Nanobody designs against a YdhG-like domain-containing protein from the Terrabacteria group

Target sequence: MATKSKNDSAAVEAYLATLPQNEQDALESLRRLIKETVPQVEERISYGTTVMFSLGHDLVGFVSQKKHLSFFTASPKLAAAMKDEITKTHKVSGATIHFTPDNPLPTPLVEKIIKARLSENKASRRLNNGLEA

Starting nanobody, numbered sequentially along the chain: DVQLVESGGGSVQAGGSLRLSCAASGRTDSIYFVAWFRQAPGKEREFVVAINLSTGHASYADSVKGRFTISVDNAKDTVYLQMNSLKPEDTAVYYCAALLRSRLEKDSSLYWGLGTQVTVSS

A model of the two together, with the target as the first chain:
Amino acid sequence: MATKSKNDSAAVEAYLATLPQNEQDALESLRRLIKETVPQVEERISYGTTVMFSLGHDLVGFVSQKKHLSFFTASPKLAAAMKDEITKTHKVSGATIHFTPDNPLPTPLVEKIIKARLSENKASRRLNNGLEA
Amino acid sequence: DVQLVESGGGSVQAGGSLRLSCAASGRTDSIYFVAWFRQAPGKEREFVVAINLSTGHASYADSVKGRFTISVDNAKDTVYLQMNSLKPEDTAVYYCAALLRSRLEKDSSLYWGLGTQVTVSS
Repeated sequence: MATKSKNDSAAVEAYLATLPQNEQDALESLRRLIKETVPQVEERISYGTTVMFSLGHDLVGFVSQKKHLSFFTASPKLAAAMKDEITKTHKVSGATIHFTPDNPLPTPLVEKIIKARLSENKASRRLNNGLEA
Repeated sequence: DVQLVESGGGSVQAGGSLRLSCAASGRTDSIYFVAWFRQAPGKEREFVVAINLSTGHASYADSVKGRFTISVDNAKDTVYLQMNSLKPEDTAVYYCAALLRSRLEKDSSLYWGLGTQVTVSS
């Protein structure tokens, strides 16, 4: 029957096209960086208009909000561990980092977060497999 | 649920015009945005235009800017795509798609029409 594909690039593309041009440009750049960092990553719209990226499990996401853009780390633990580094340039709220088109997230920071999330997800998968055994 | 029905496709000479319609029925008051996509034989589906129904903001693919115009008739729950200065490379099946607002769903997916054929002859 219908597959439960988590990949819906058409919905993501259409969502971004509905945003003001400066936000489109900022989020397309971030989207490209995420996809370059994880070439097999899937993207979809979740909970209204949040763009979620996943590889088996959710990794990171982003959304446009009234006063800013938000980057979702999907890990409050990781956000807390990196808080000192992140807050040098950006605001952190729980698992979320606020940014704007004029103050984008640094590429090395985004890559570091994504790679850490991949590691967290692999560690979690190994624990679950061990418990199943 | 929403159902989308495209119409207005056909054959036209290069330089001509066509107007596509996307008529929506069902939960039309929940539609967040409407988009048009197209797919030529042997190619991947490509984005054409999207419009946010709340703000009226629309954005076009570079290949159609200045030639295509999207508009909305809320009274008829219908979205139109006016296509002018048509070129042979515009030949494709054109699909209407809609995303509904939902706070209860984990994932949101596009609802798709069945498509309407546009053929542009040189």

All structures and effects on binding here are computational predictions, not measurements.

1. The binder's CDR3 Ser108 pairs backbones with target Ile45, while its Leu110 rests on the target's helical Ala10 and Ala11. What is the predicted effect of Ser108Leu + Leu110Gly? Strongly negative. No reliable pose emerges. Glycine removes a hydrophobic side chain that covers the alanines, a plausible cause, though either substitution could be responsible.

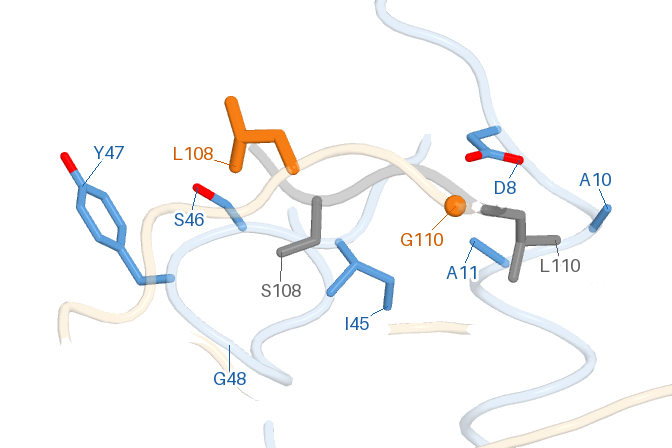
Ser108Leu + Leu110Gly is overlaid on the earlier pose near target Ala10, Ala11 and Ile45, with old side chains gray, new ones orange and target residues blue. The close-ups each come from a single predicted structure, whose polar contacts are dashed; the discussion ignores those that don't recur across predictions.

2. Beside the binder's Ser108, Ser109 only grazes target Asp8. Is Ser108Tyr + Ser109Arg predicted to hold the target more firmly than the working design does? No, about as firmly. Tyr108 keeps the backbone pairing and reaches target Thr49, but binder Lys106 loses its hydrogen bond to target Ser46. Gains and losses may cancel, and the starting sequence remains the working design.

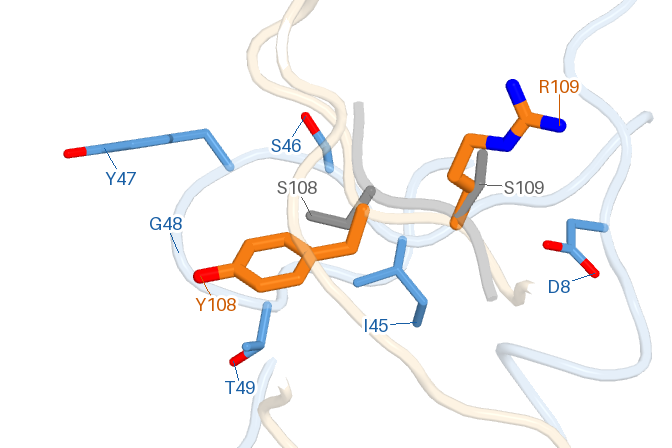
Ser108Tyr + Ser109Arg is shown with target Asp8, Ile45 and Thr49.

3. Is predicted binding worse or better with Ser108Arg + Leu110Phe, again at the binder positions facing target Ile45, Ala10 and Ala11? Much worse. The complex cannot be placed with confidence. Since position 108 can accommodate tyrosine, bulk there seems an incomplete explanation; arginine's charge or the rigid ring at 110 may be at fault.

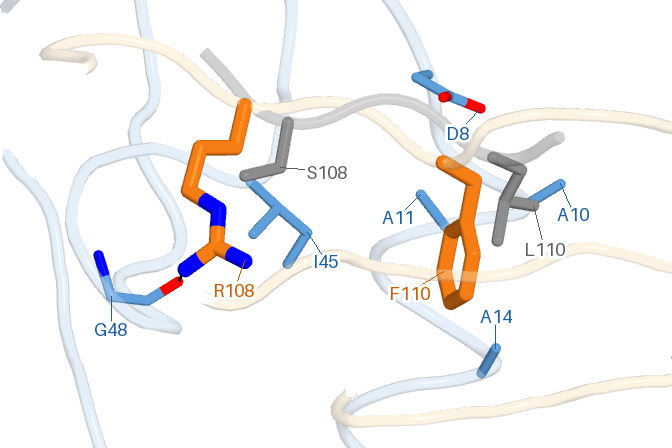
Ser108Arg + Leu110Phe is shown with target Ala10, Ala11 and Ile45.

4. In CDR3, Leu104 has no stable contact, while Asp107 forms a salt bridge with target Arg44 and a hydrogen bond with target Ser46. Would predicted binding suffer with Leu104Thr + Asp107Asn? No, it would improve, and this becomes the working design. Neutral Asn107 hydrogen-bonds to Arg44, Thr104 brushes target Tyr47, and binder Glu105 now pairs backbones with that tyrosine. A better fit along the target's strand may outweigh the lost salt bridge.

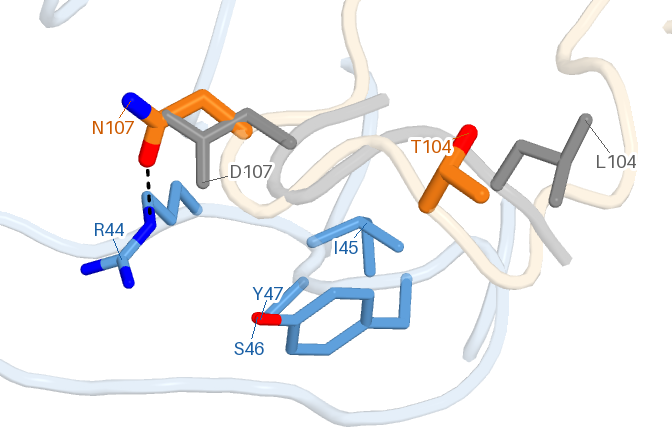
Leu104Thr + Asp107Asn is shown with target Arg44, Ser46 and Tyr47.

5. The binder's Phe33, in CDR1, covers target Ala14, Tyr15 and Thr18, and its Ala50, in CDR2, also meets Ala14. What is the computed effect of Phe33Trp + Ala50Ser? Strongly negative. No dependable binding mode is found. A larger ring and a new hydroxyl could each disturb this close, largely nonpolar fit against the helix.

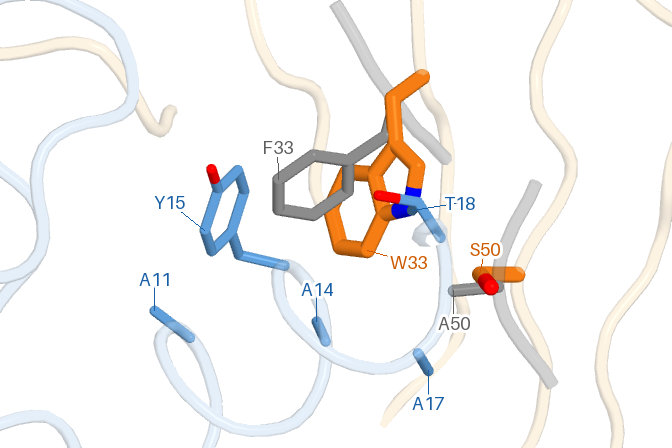
Phe33Trp + Ala50Ser is shown with target Ala14, Tyr15 and Thr18.

6. Binder Ala50 touches target Ala14, while CDR2's His57 lies against target Thr18 and Leu19 and hydrogen-bonds to the latter's backbone. Does Ala50Trp + His57Val give a firmer predicted hold than the working design? No, a far weaker one. The pose becomes uncertain. Tryptophan probably crowds the helix, and valine's side chain cannot make histidine's hydrogen bond.

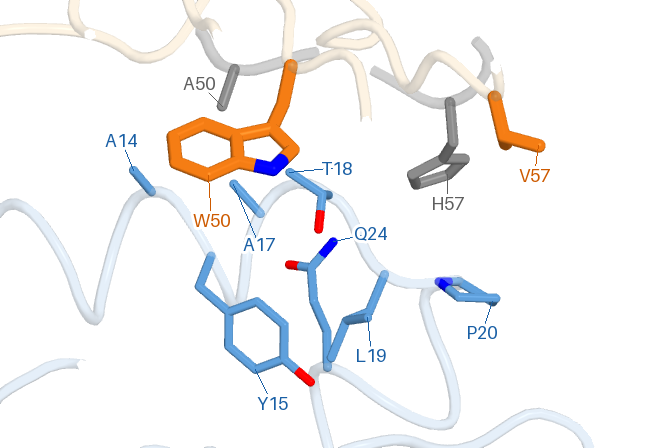
Ala50Trp + His57Val is shown with target Ala14, Thr18 and Leu19.

7. The binder's CDR2 Ser59 hydrogen-bonds to target Gln24 and the backbone of target Ala17, and its Thr104 skims target Tyr47. Is modelled binding worse or better with Ser59Arg + Thr104Ile? Much worse. Arg59 bonds to target Gln21 and Gln24 but loses the bond to Ala17, while Ile104 stays peripheral. A short polar side chain may suit the helix end better, though neither substitution is tested alone.

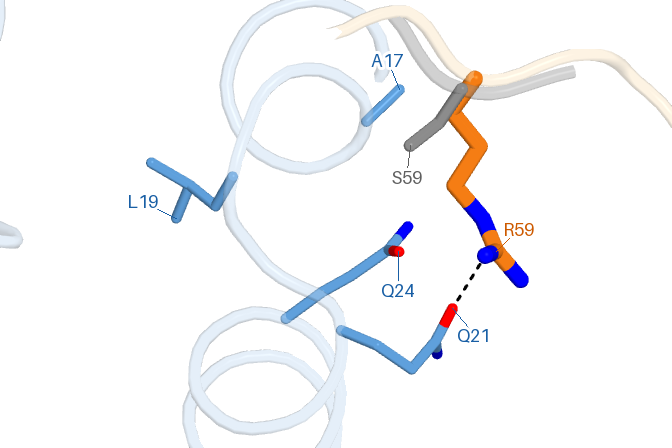
Ser59Arg is shown with target Ala17, Gln21 and Gln24.

8. Binder Phe33 spans target Ala14, Tyr15 and Thr18, and binder Ser108 here also hydrogen-bonds to the backbone of target Gly48. If Phe33Met + Ser108Ala were made, would predicted binding suffer? Yes, greatly. Met33 no longer reaches Tyr15, and Ala108 keeps the pairing with target Ile45 but loses the Gly48 bond. Giving up an aromatic contact and a hydroxyl likely weakens the hold on both helix and loop.

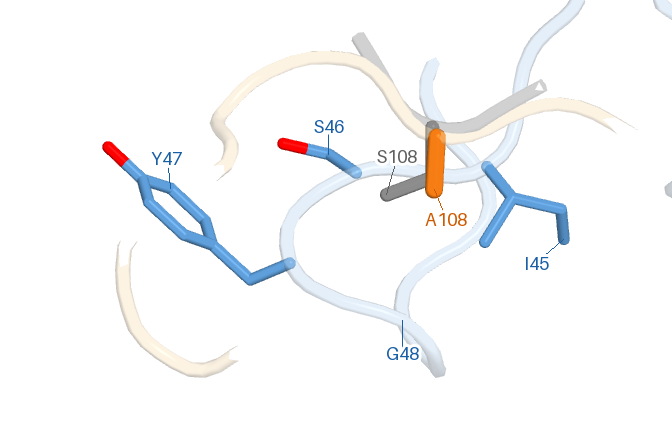
Ser108Ala is shown with target Ile45 and Gly48.

9. In CDR3, Leu99 presses against target Ile45 and Gly48, while Ser102 lightly touches target Tyr47 and Gly48. What effect is expected from Leu99Asp + Ser102Tyr? A strongly negative one. No convincing complex forms in the prediction. Burying a carboxylate against isoleucine is probably costly, and the added ring at 102 may contribute.

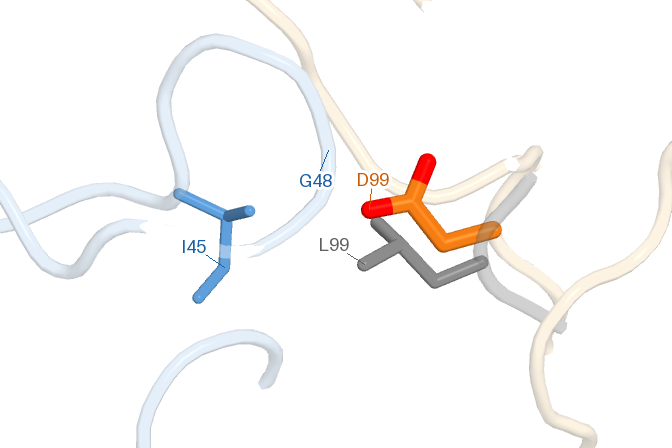
Leu99Asp is shown with target Ile45 and Gly48.

10. The binder's Ala58 (CDR2) and Arg103 (CDR3) make only glancing contact with target Ala17 and Tyr47, respectively. Is Ala58Ser + Arg103Tyr predicted to bind more firmly than the working design? Yes, more firmly, and both substitutions are carried forward. The new residues remain marginal, and binder Lys106 loses a salt bridge with target Asp58, so the contacts do not explain the gain.

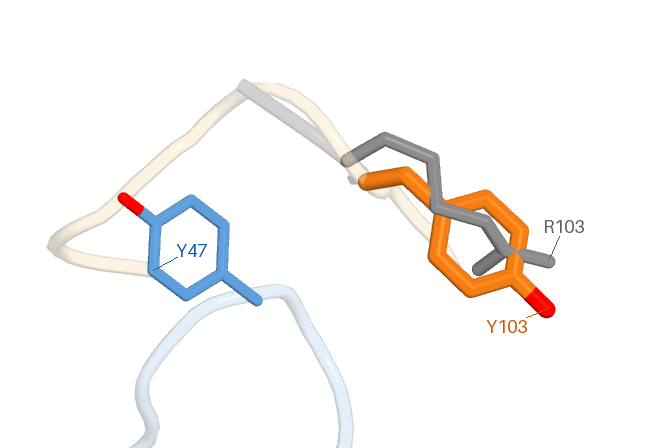
Arg103Tyr is shown with target Tyr47.

11. The binder's CDR1 Tyr32 leans on target Tyr15 and Thr49, and its Ala50 on target Ala14. Is computed binding worse or better with Tyr32His + Ala50Leu? Much worse. His32 merely grazes target Gly48. Leu50 reaches target Ala14, Ala17 and Thr18, but the binder's framework Phe37 and Phe47 lose Ala14, and its Asn52 loses Thr18. Leucine may prop the helix away from its neighbours.

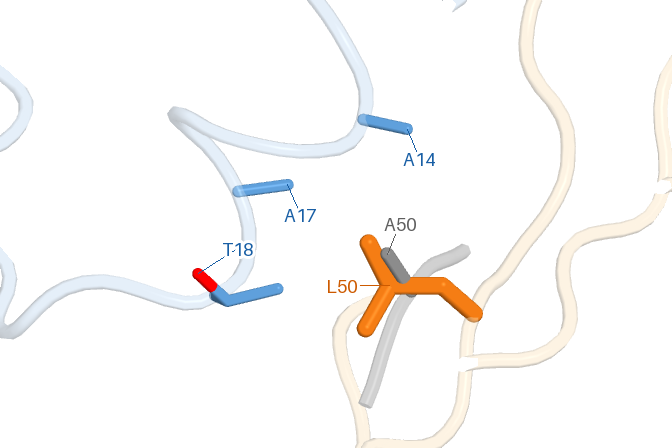
Ala50Leu is shown with target Ala14, Ala17 and Thr18.

12. Binder Ala50 sits against target Ala14, and binder Ser108 against target Ile45. Would Ala50Ser + Ser108Trp hurt predicted binding? Yes, severely. No trustworthy pose is obtained. Ala50Ser also appears in design 5, which suggests that even a small polar group is unwelcome there, but its partner substitution could be responsible each time.

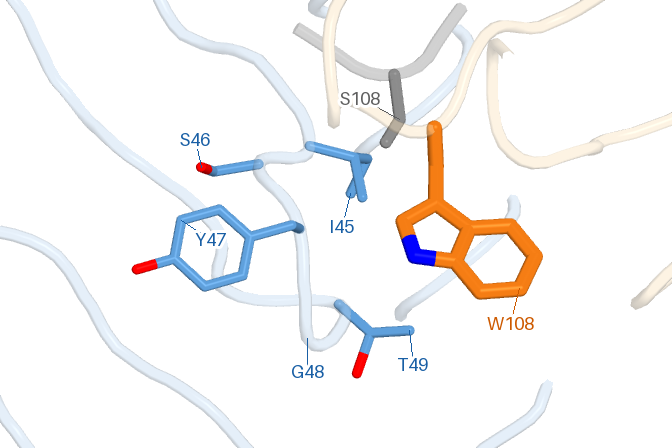
Ser108Trp is shown with target Ile45, Gly48 and Thr49.

13. In CDR2, Ile51 and Ser58 just brush target Thr18 and Ala17, respectively. What is the predicted effect of Ile51Thr + Ser58Lys? Negative. Thr51 remains peripheral, Lys58 makes no lasting contact, and binder Ala50 loses target Ala14. Position 51 usually points into a nanobody's core, so a smaller, polar residue may unsettle the loop.

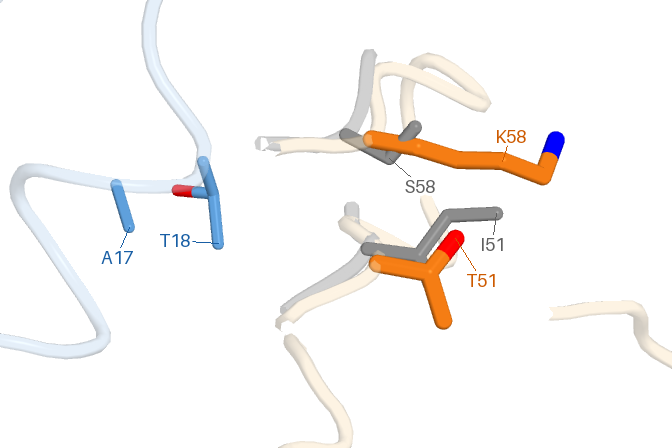
Ile51Thr + Ser58Lys is shown with target Ala17 and Thr18.

14. Binder Ser58 skims target Ala17, while binder Lys106 lies on target Tyr47, bonds through its backbone to target Ser46 and sits near the like-charged target Arg44. Does Ser58Asp + Lys106Arg tighten the predicted hold? No, it is about as firm, so the working design stays. Arg106 adds a salt bridge with target Asp58 and a backbone hydrogen bond to Arg44. However, binder Ser59 loses its bonds to Ala17 and target Gln24, perhaps offsetting those gains.

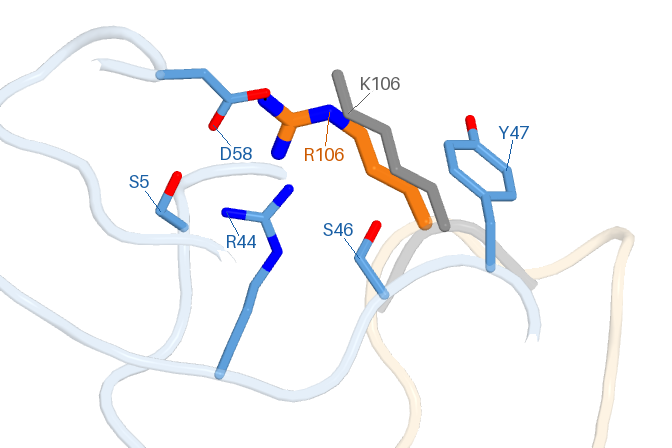
Lys106Arg is shown with target Arg44, Ser46, Tyr47 and Asp58.

15. The binder's Asn52 contacts target Thr18, and its Glu105 pairs backbones with target Tyr47. Is predicted binding worse or better with Asn52His + Glu105Met? Neither; it is essentially unchanged, and the pair is not kept. His52 still meets Thr18, and Met105 preserves the pairing, probably because that bond uses only main-chain atoms.

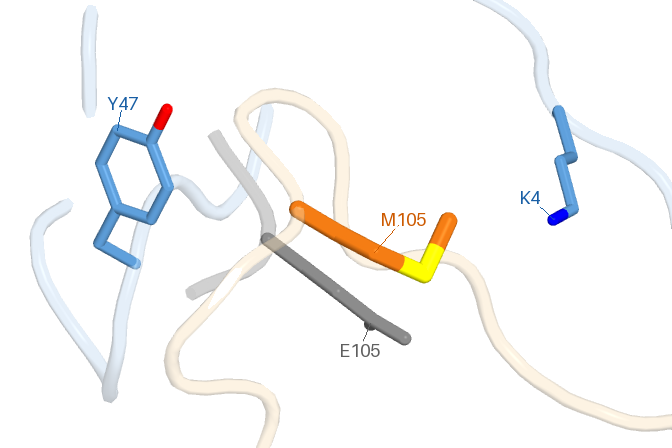
Glu105Met is shown with target Lys4 and Tyr47.

16. Binder Ala50 and Leu110 both face the target's helix, at Ala14 and at Ala10 and Ala11, respectively. With Ala50Tyr + Leu110Val, would modelled binding suffer? Yes, heavily. The binder has no well-defined placement. Tyrosine may be too large for its gap and valine too short to cover the alanines, in keeping with the earlier losses involving either position.

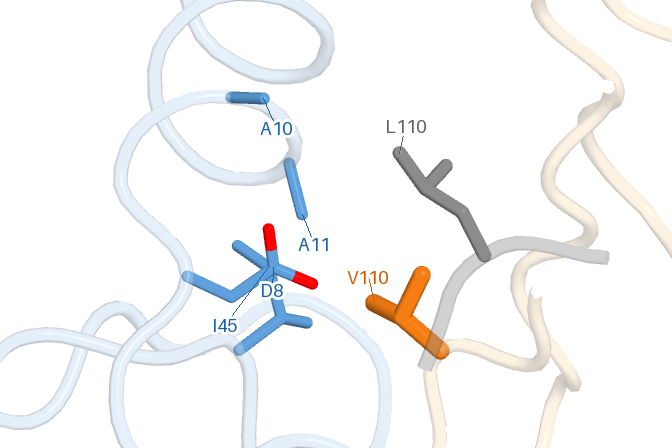
Leu110Val is shown with target Ala10 and Ala11.

17. Binder Ser108 pairs with target Ile45, and binder Ser109 lies at the fringe of target Asp8. What is the predicted effect of Ser108Asn + Ser109Lys? Positive, and both are kept. Asn108 retains the pairing and adds a hydrogen bond to the backbone of target Gly48, although binder Asn107 loses its bond to target Arg44. The new bond may steady CDR3. Lys109 still only grazes Asp8, so any help from its charge is uncertain.

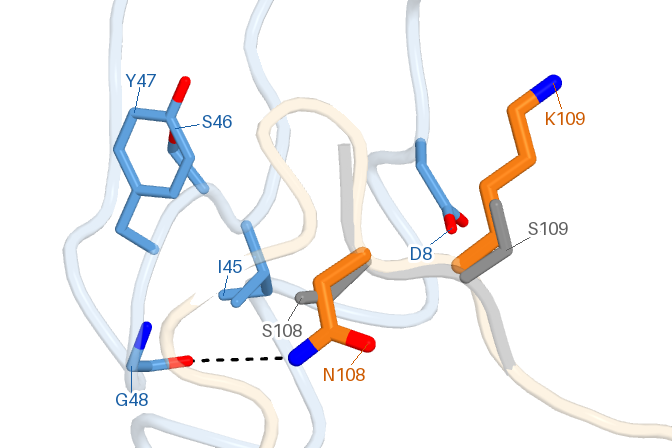
Ser108Asn + Ser109Lys is shown with target Asp8, Ile45 and Gly48.

Design 17 is the best overall, with a confidently modelled interface and far better predicted binding than the start. It carries Ala58Ser + Arg103Tyr + Leu104Thr + Asp107Asn + Ser108Asn + Ser109Lys.

Final sequence: DVQLVESGGGSVQAGGSLRLSCAASGRTDSIYFVAWFRQAPGKEREFVVAINLSTGHSSYADSVKGRFTISVDNAKDTVYLQMNSLKPEDTAVYYCAALLRSYTEKNNKLYWGLGTQVTVSS

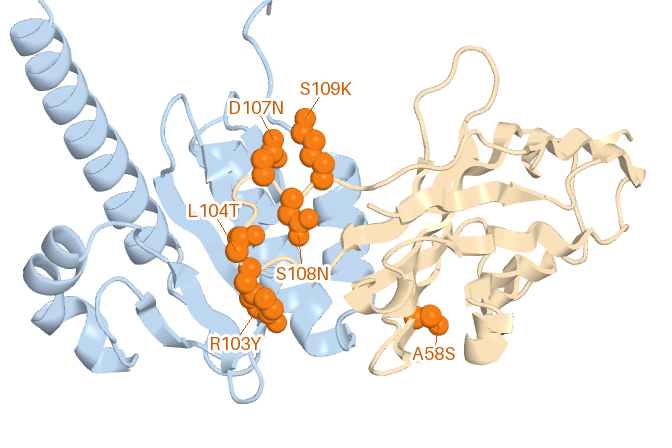
The final complex is shown with the target pale blue, the binder pale orange and side chains that differ from the start as orange spheres.

Against the target's helix from Ala10 to Thr18, the predictions favor a snug, mostly nonpolar binder surface: aromatic Tyr32 and Phe33, tiny Ala50, Leu110, and the framework's Phe37, Phe47 and Trp112. At the helix end, they favor the binder's hydrogen-bonding His57 and short, polar Ser59.

Along the target's strand and loop from Arg44 to Gly48, they favor backbone pairing through binder positions 102, 105 and 108, hydrophobic Leu99 against target Ile45, and neutral, polar asparagines at 107 and 108. Extra salt bridges do not reliably bring predicted gains.

Every design substitutes two residues, so individual preferences remain inferences. With that caution, the predictions argue against enlarging the binder's Ala50 or making it polar, replacing its Tyr32, Phe33 or Leu110, and putting a charge at position 99.